The binder covers a patch of short strands and adjoining loops, where exposed hydrophobic side chains lie beside a spread of acidic ones. This surface belongs to a domain of the dihydrolipoamide acyltransferase component of the branched-chain alpha-keto acid dehydrogenase complex from Pseudonocardia. The binder is a 117-residue nanobody. All structures here, and the binding outcomes drawn from them, are computed rather than measured.

Target sequence: MSTDIVMPQLGLTMETGILTGWLVQEGATVAQDDPVAEISTDKVEHELVAPADGVITILRPADDEAELPVGTVLARLN

Starting nanobody: QVQLVESGGGLVQAGGSLRLSCAASGITRPIAIMAWYRQDPGKQRALVARIYMSGIAKYDDSVKGRFTISRDNAKNTVHLQMNSLKPEDTAVYYCNARLFGSSEDYWGQGTQVTVSS

Predicted complex (target, then binder):
């Protein structure tokens, strides 16, 4: 089964976030709740965790100039 | 065993510059984040700057525009260029690294920076 890792809504008014860095490599095996990335909203850093176990496929690079809408698929777990 | 070794600290007059360096050895996985922290006597370590493998850097507000963090991924080194130093920048500076897939950080032994007025 595949599971998407998406840009989360961290606040009521949040529309976009920035993917600042990955904490795992392409193809890594991760467990649920393992940190996989860091995201930023209005100078607030947040650790994004794996929602399930799986092998990660990274779909977007970190880019501090790209504001990504809430719900944007960042990676997939299989 | 992962080991972080800092260098470049010292005594400098206010308005001067220093360049801190940190070399990581014993690295078995790529380093996701390298960072510099500072510690004042009796206080907890505080983040000064961090840099991701991608080159994206984040800074504490008090050092923005004065300090620049950089890393060399091939050599597993991180540098902190410290310009326009102020007496309040006096602290022990620690190198920090987080490897891919690790929840644990690695720390250096620290290097003293002293800025005299």
């Amino acid at each position: 089964m595949s599971t998407d890792i998406v840009m989360p809504q961290l606040g009521l008014t949040m529309e976009t976030g920035i993917l600042t860095g990955w904490l795992v490599q392409e193809g890594a095996t991760v467990a649920q709740d393992d940190p996989v990335a860091e995201i930023s909203t209005d100078k607030v850093e947040h650790e994004l965790v794996a929602p399930a176990d799986g092998v990660i496929t990274i779909l977007r690079p970190a880019d501090d100039e790209a504001e990504l809408p809430v719900g944007t698929v960042l990676a997939r777990l299989n | 065993q992962v080991q972080l070794v800092e260098s470049g600290g010292g005594l400098v007059q206010a308005g001067g510059s220093l360049r801190l360096s940190c070399a990581a050895s014993g690295i078995t996985r790529p380093i996701a984040i390298m960072a510099w922290y500072r510690q004042d006597p009796g206080k907890q370590r505080a983040l000064v700057a961090r840099i991701y493998m991608s080159g994206i850097a984040k800074y504490d507000d008090s050092v923005k525009g004065r300090f620049t963090i950089s890393r060399d991924n091939a050599k597993n080194t991180v540098h902190l260029q410290m310009n326009s130093l102020k007496p309040e920048d006096t602290a022990v500076y620690y190198c920090n690294a987080r490897l891919f897939g690790s929840s644990e950080d690695y720390w250096g032994q620290g290097t003293q920076v002293t800025v005299s007025s």

Numbering runs sequentially along each chain and follows no antibody scheme. In the starting nanobody's CDR1, Pro30 rests on target Gln25, and Ala32 and Ile33 on target Leu23. In CDR2, Arg50, Tyr52, Ile56 and Lys58 together cover target Thr20, Gly21, Glu38 and the Ala62 to Asp64 loop. In CDR3, Arg98 pairs with target Glu47, while Phe100 and Gly101 lie along target Leu23 to Gln25. Each step makes a change in the incumbent, the best design so far, and is judged against it.

The first step tries Gly101Asn in CDR3; predicted binding to the target rises sharply. The glycine makes a backbone-to-backbone hydrogen bond with target Leu23. Asparagine keeps that bond and adds packing against target Val24, so the gain plausibly comes from covering more of this loop without disturbing the main-chain pairing. Asn101 is carried forward.

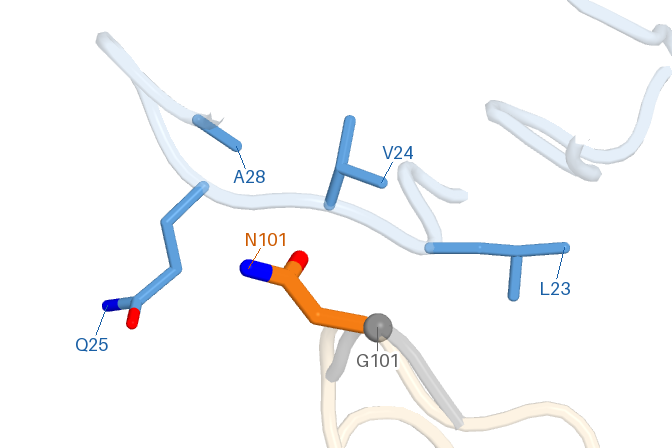
Gly101Asn, with the old residue in gray, the new side chain in orange and target Leu23, Val24, Gln25 and Ala28 in blue. Only one of the repeated predictions is pictured each time, with dashes for its possible hydrogen bonds; a bond that most other predictions lack is treated as absent in the text.

Per the model, Tyr52Arg in CDR2 probably lowers affinity for the target. The tyrosine lies over target Thr20, Gly21 and Glu38 and hydrogen-bonds to Glu38. Arginine still meets Thr20 and forms salt bridges with target Glu45 and Asp64, but the nanobody sits in a different pose. The new charge pairs apparently do not repay the loss of the ring's fit, and Tyr52 stays.

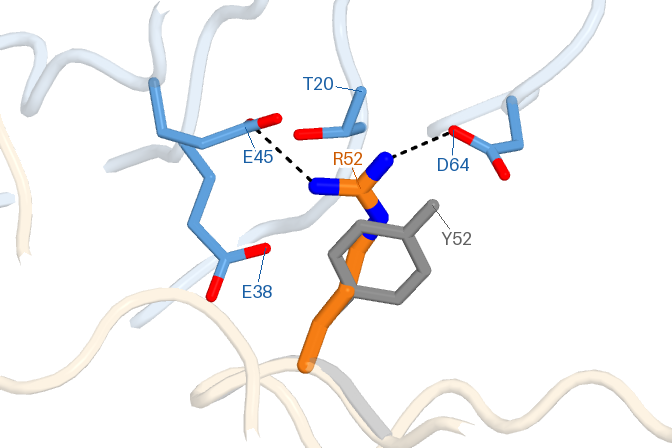
Tyr52Arg with target Thr20, Glu38, Glu45 and Asp64, the old binder laid onto the new pose.

The modelled interaction made by the Phe100Met variant gains strength over the incumbent. At this CDR3 position, both side chains pack along target Trp22, Leu23, Val24 and Gln25. The visible difference is next door, where binder Asn101 gains a hydrogen bond to target Gln25. A flexible methionine may let the loop settle better than a rigid ring does. Met100 joins Asn101 in the incumbent.

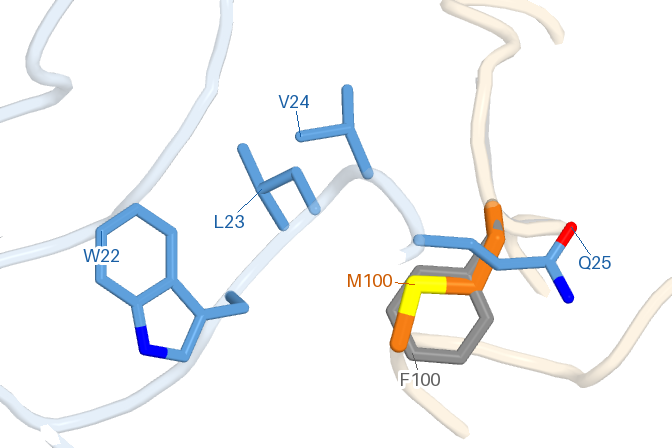
Phe100Met beside target Trp22, Leu23, Val24 and Gln25.

As a result of Met100Leu, predicted affinity decreases steeply. Leucine keeps the contacts with target Leu23, Val24 and Gln25 but no longer reaches Trp22, and binder Pro30 comes away from target Gln25. Hydrophobicity alone seems insufficient here, since the shorter, branched leucine appears to follow this surface less well than methionine. Met100 is retained.

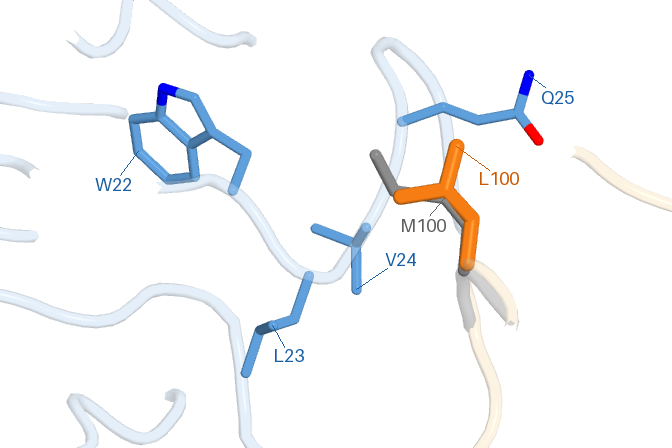
Met100Leu beside target Trp22, Leu23, Val24 and Gln25.

Arg29Phe, when placed in the incumbent, shifts computed binding very unfavorably. This CDR1 arginine only grazes target Gln25, yet with phenylalanine the nanobody cannot be placed on the target with confidence. So light a contact does not explain so large a loss. Arg29 stays.

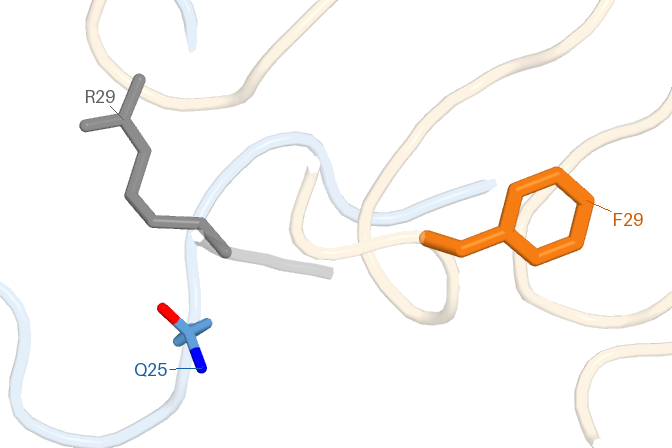
Arg29Phe near target Gln25, the variant laid onto the earlier design's pose.

For Arg98Tyr in CDR3, the predicted effect on binding is strongly unfavorable. The arginine's salt bridge with target Glu47 gives way to tyrosine packing on target Leu23. The rest of CDR3 suffers too, as Met100 loses target Trp22 and Asn101 loses its packing on target Val24. This suggests that the charge pair also helps seat the loop, and the incumbent keeps Arg98.

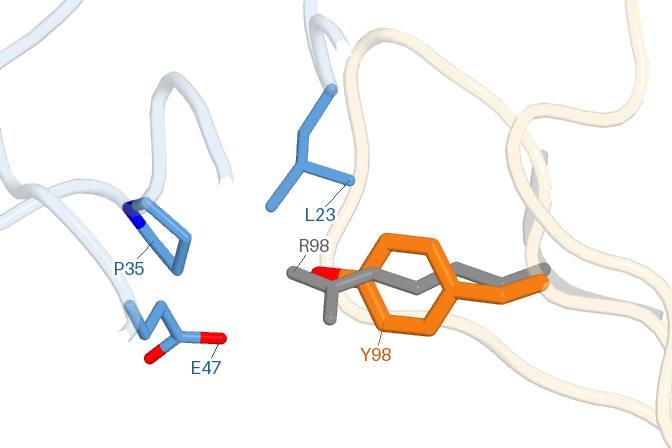
Arg98Tyr with target Leu23, Pro35 and Glu47.

The next step tries Ser54Asn in CDR2; binding to the target drops, per the model. Serine makes only glancing contact with target Thr20 and Ala62, whereas asparagine hydrogen-bonds to the Ala62 backbone. The contacts alone do not account for the drop, though a bond at the edge of an interface may not repay the cost of stripping water from an amide. Ser54 remains.

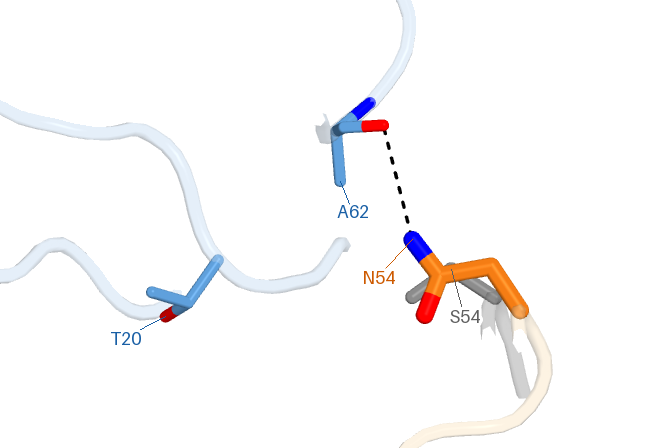
Ser54Asn near target Thr20 and Ala62.

Per the model, Lys58Pro in CDR2 probably weakens affinity. In the incumbent the lysine lies against target Glu45, which proline scarcely reaches. The change also removes a positive charge near an acidic side chain and constrains the backbone, either of which could contribute. It is not kept.

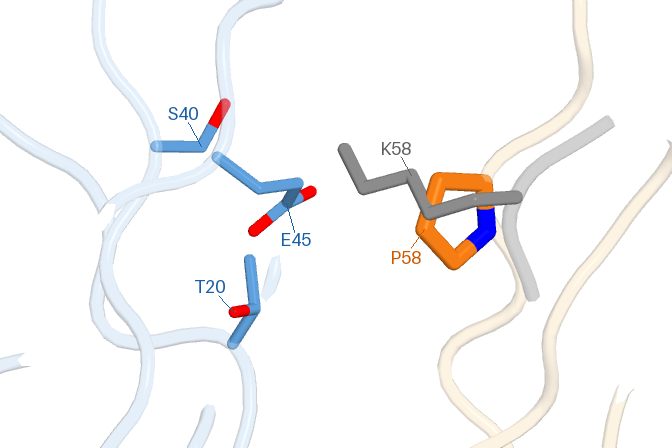
Lys58Pro with target Thr20, Ser40 and Glu45.

The predicted interaction made by the Tyr52Glu variant loses a great deal of strength against the incumbent. No reliable pose emerges, so there are no new contacts to read. A likely cause is that glutamate removes the ring covering target Thr20 and Gly21 while bringing a negative charge close to target Glu38. The incumbent is unchanged.

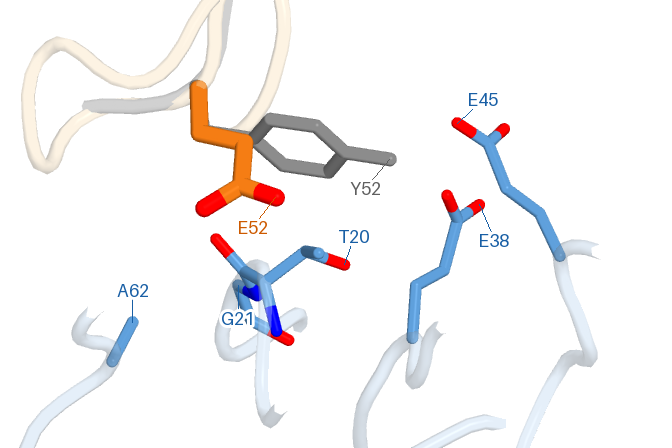
Tyr52Glu laid onto the earlier design's pose, with target Thr20, Gly21, Glu38, Glu45 and Ala62.

As a result of Tyr52Leu, computed affinity decreases. Leucine still packs against target Thr20 and Glu38, but it misses Gly21 and cannot supply the hydrogen bond to Glu38. Binder Ser54 gains a hydrogen bond to the target Thr20 backbone, while binder Ile56 and Met100 lose target Ala62 and Trp22, respectively. Leucine seems to do only part of the tyrosine's job and is not adopted.

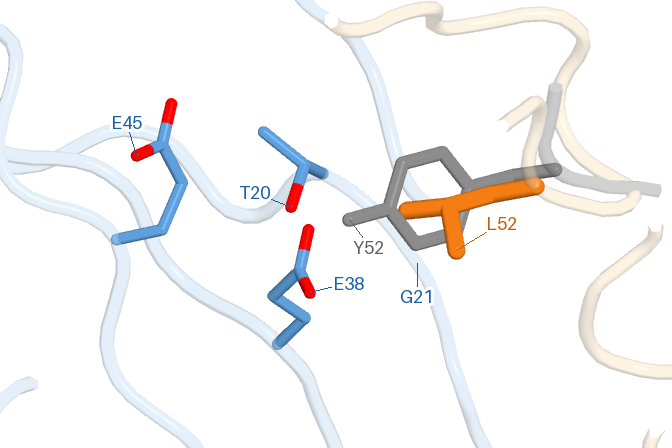
Tyr52Leu with target Thr20, Gly21, Glu38 and Glu45.

Placing Tyr52Lys in the incumbent shifts predicted binding far in the unfavorable direction. The tyrosine's fit over target Thr20, Gly21 and Glu38 is given up, and no dependable binding geometry replaces it. Lysine complements the nearby acids in charge, but as with arginine, charge appears to be no substitute for the ring. The change is discarded.

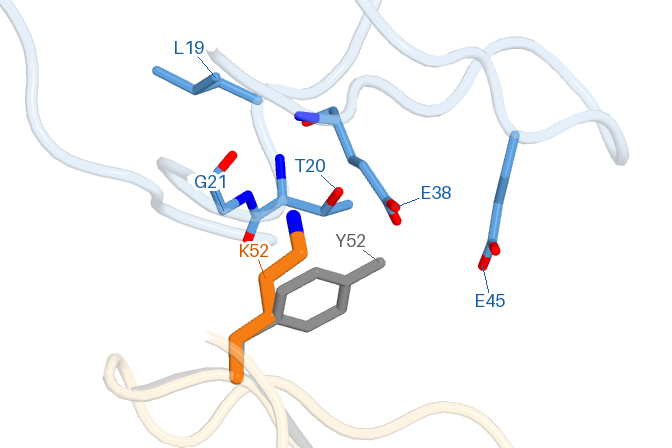
Tyr52Lys laid onto the earlier design's pose, with target Leu19, Thr20, Gly21, Glu38 and Glu45.

For Tyr52Thr, the modelled effect on binding is highly unfavorable. Threonine hydrogen-bonds to the backbone of target Thr20 and touches Gly21, and binder Arg50 picks up a salt bridge with target Glu45. However, the tyrosine's packing and hydrogen bond with target Glu38 are gone, as is its packing on Thr20. A hydroxyl on so short a side chain presumably cannot span the same surface. Tyr52 is kept.

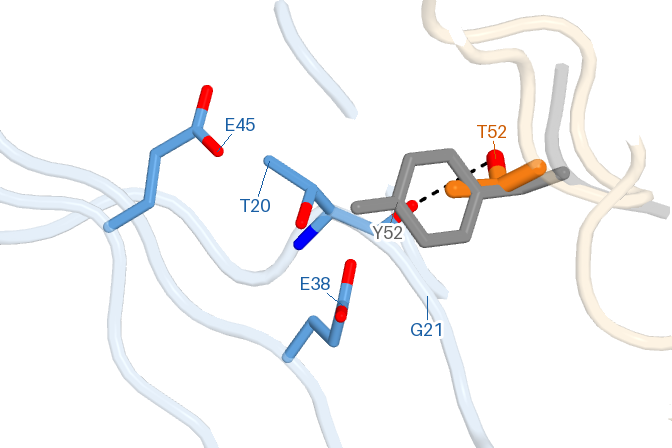
Tyr52Thr with target Thr20, Gly21, Glu38 and Glu45.

The next step tries Ser54Thr; predicted binding falls. Serine brushes target Thr20 and Ala62, and threonine brushes only Thr20. Elsewhere, binder Arg50 gains a salt bridge with target Glu45 and binder Arg98 gains packing on target Pro35, so the contacts offer no clear reason for the loss. Ser54 stays.

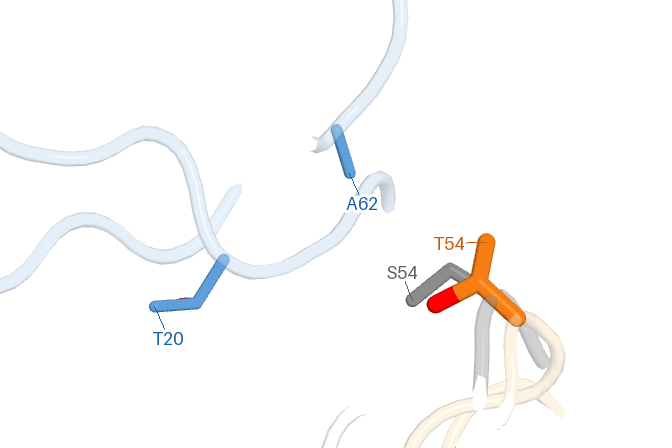
Ser54Thr near target Thr20 and Ala62.

Per the model, Asn101Phe probably lowers affinity by a wide margin. In the incumbent, the asparagine pairs its backbone with target Leu23, rests on Val24, and hydrogen-bonds to both the backbone and the side chain of Gln25. The phenylalanine variant has no trustworthy pose. Its ring cannot make an amide's hydrogen bonds and may be too bulky for the site, so Asn101 remains.

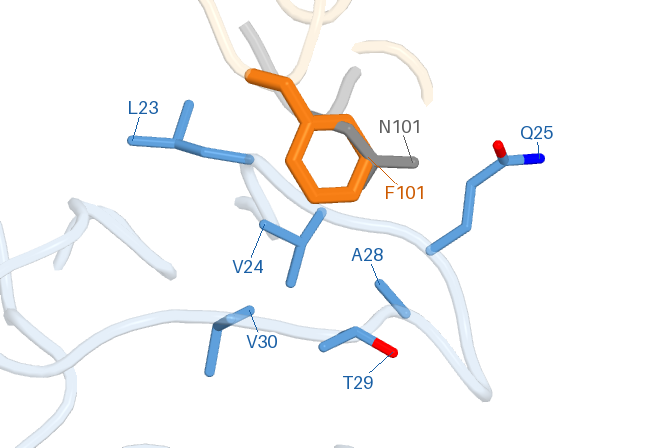
Asn101Phe with target Leu23, Val24, Gln25, Ala28, Thr29 and Val30.

The computed interaction made by the Ile56Gln variant is much weaker than the incumbent's. This CDR2 isoleucine packs against target Thr20 and the loop of Ala62, Asp63 and Asp64. With glutamine, the nanobody's placement becomes uncertain. Although the loop is acidic, the site seems to suit a compact nonpolar side chain better than a flexible polar one. Ile56 is retained.

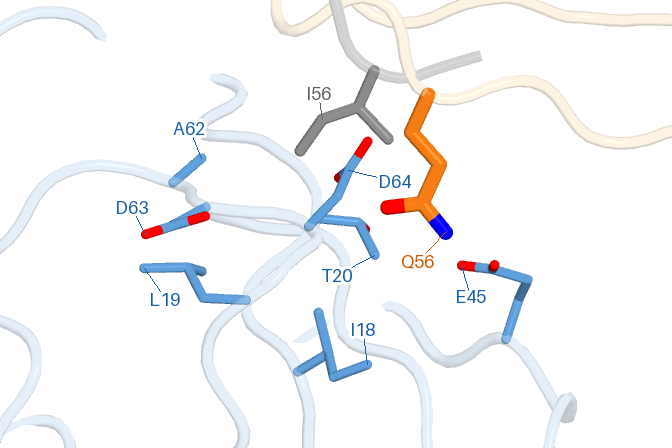
Ile56Gln with target residues including Thr20, Ala62, Asp63 and Asp64.

As a result of Arg50Lys in CDR2, predicted affinity increases. Arginine forms a salt bridge with target Glu38, and lysine bridges both Glu38 and Glu45, although binder Lys58 no longer packs on the latter. The smaller charged group may fit better between the carboxylates. Reaching Glu45 is no guarantee in itself, since Arg50 also does so in the Tyr52Thr and Ser54Thr variants. Lys50 is carried forward with Met100 and Asn101.

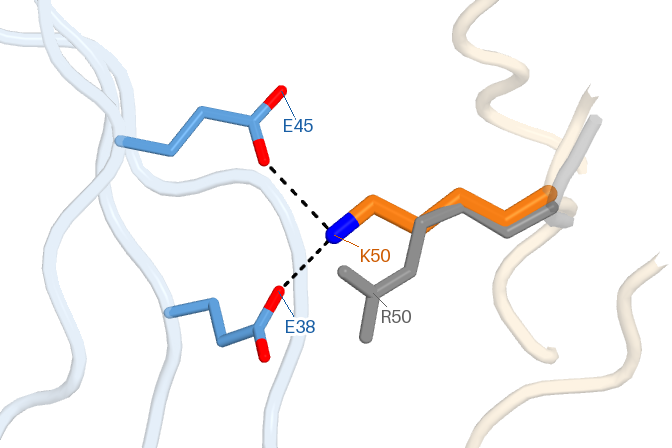
Arg50Lys with target Glu38 and Glu45.

Pro30Thr, when placed in the incumbent, unfavorably shifts modelled binding. The CDR1 proline sits against target Gln25, while threonine only skims it. The loss probably reflects that looser packing, and perhaps a more mobile loop without the proline ring. Pro30 stays.

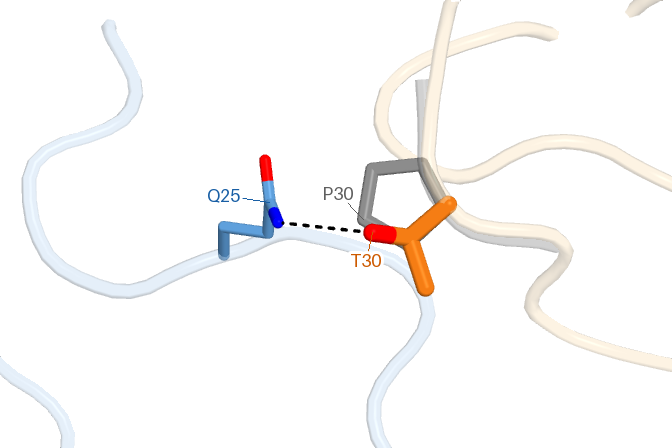
Pro30Thr beside target Gln25.

The best design overall is Arg50Lys/Phe100Met/Gly101Asn. It is predicted to bind far better than the starting nanobody, and its interface is modelled with confidence.

Final nanobody: QVQLVESGGGLVQAGGSLRLSCAASGITRPIAIMAWYRQDPGKQRALVAKIYMSGIAKYDDSVKGRFTISRDNAKNTVHLQMNSLKPEDTAVYYCNARLMNSSEDYWGQGTQVTVSS

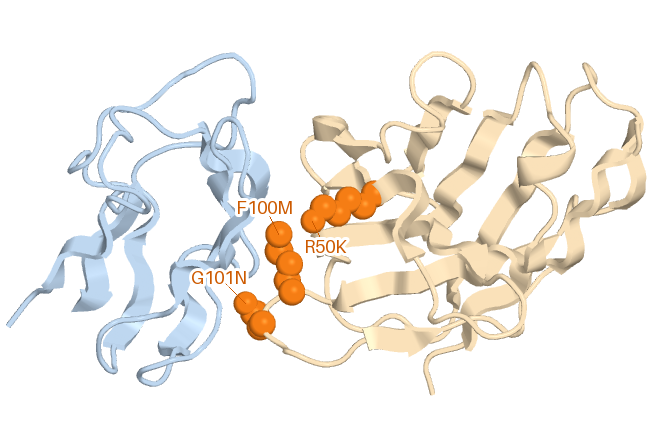
The whole final complex, with the target in pale blue, the binder in pale orange and the side chains of Arg50Lys/Phe100Met/Gly101Asn as orange spheres.

Along the target's Leu23 to Gln25 loop, the predictions favor close packing combined with hydrogen bonds. Binder position 101 does best with asparagine, which keeps the backbone pairing with Leu23 while engaging Val24 and Gln25. Position 100 does best with a flexible, unbranched methionine, ahead of phenylalanine and well ahead of leucine. Binder Pro30 covers target Gln25, and binder Ala32 and Ile33, which no step varies, cover target Leu23.

Across the acidic strands, the predictions favor positive charge at particular places: lysine at binder position 50 for target Glu38 and Glu45, and arginine at 98 for target Glu47. Around target Thr20, shape appears to matter more. Binder position 52 calls for tyrosine, which both covers the strand and hydrogen-bonds to it and to target Glu38, and position 56 for a nonpolar isoleucine against the target's Ala62 to Asp64 loop.

In the binder, the predictions argue against charged or smaller residues at 52, glutamine at 56, proline at 58, threonine at 30, enlarging Ser54, and the aromatic replacements tried at 29, 98 and 101. The changes they favor each add a contact while preserving those the position already makes, whereas a new salt bridge or hydrogen bond that costs the residue its existing fit does not pay off.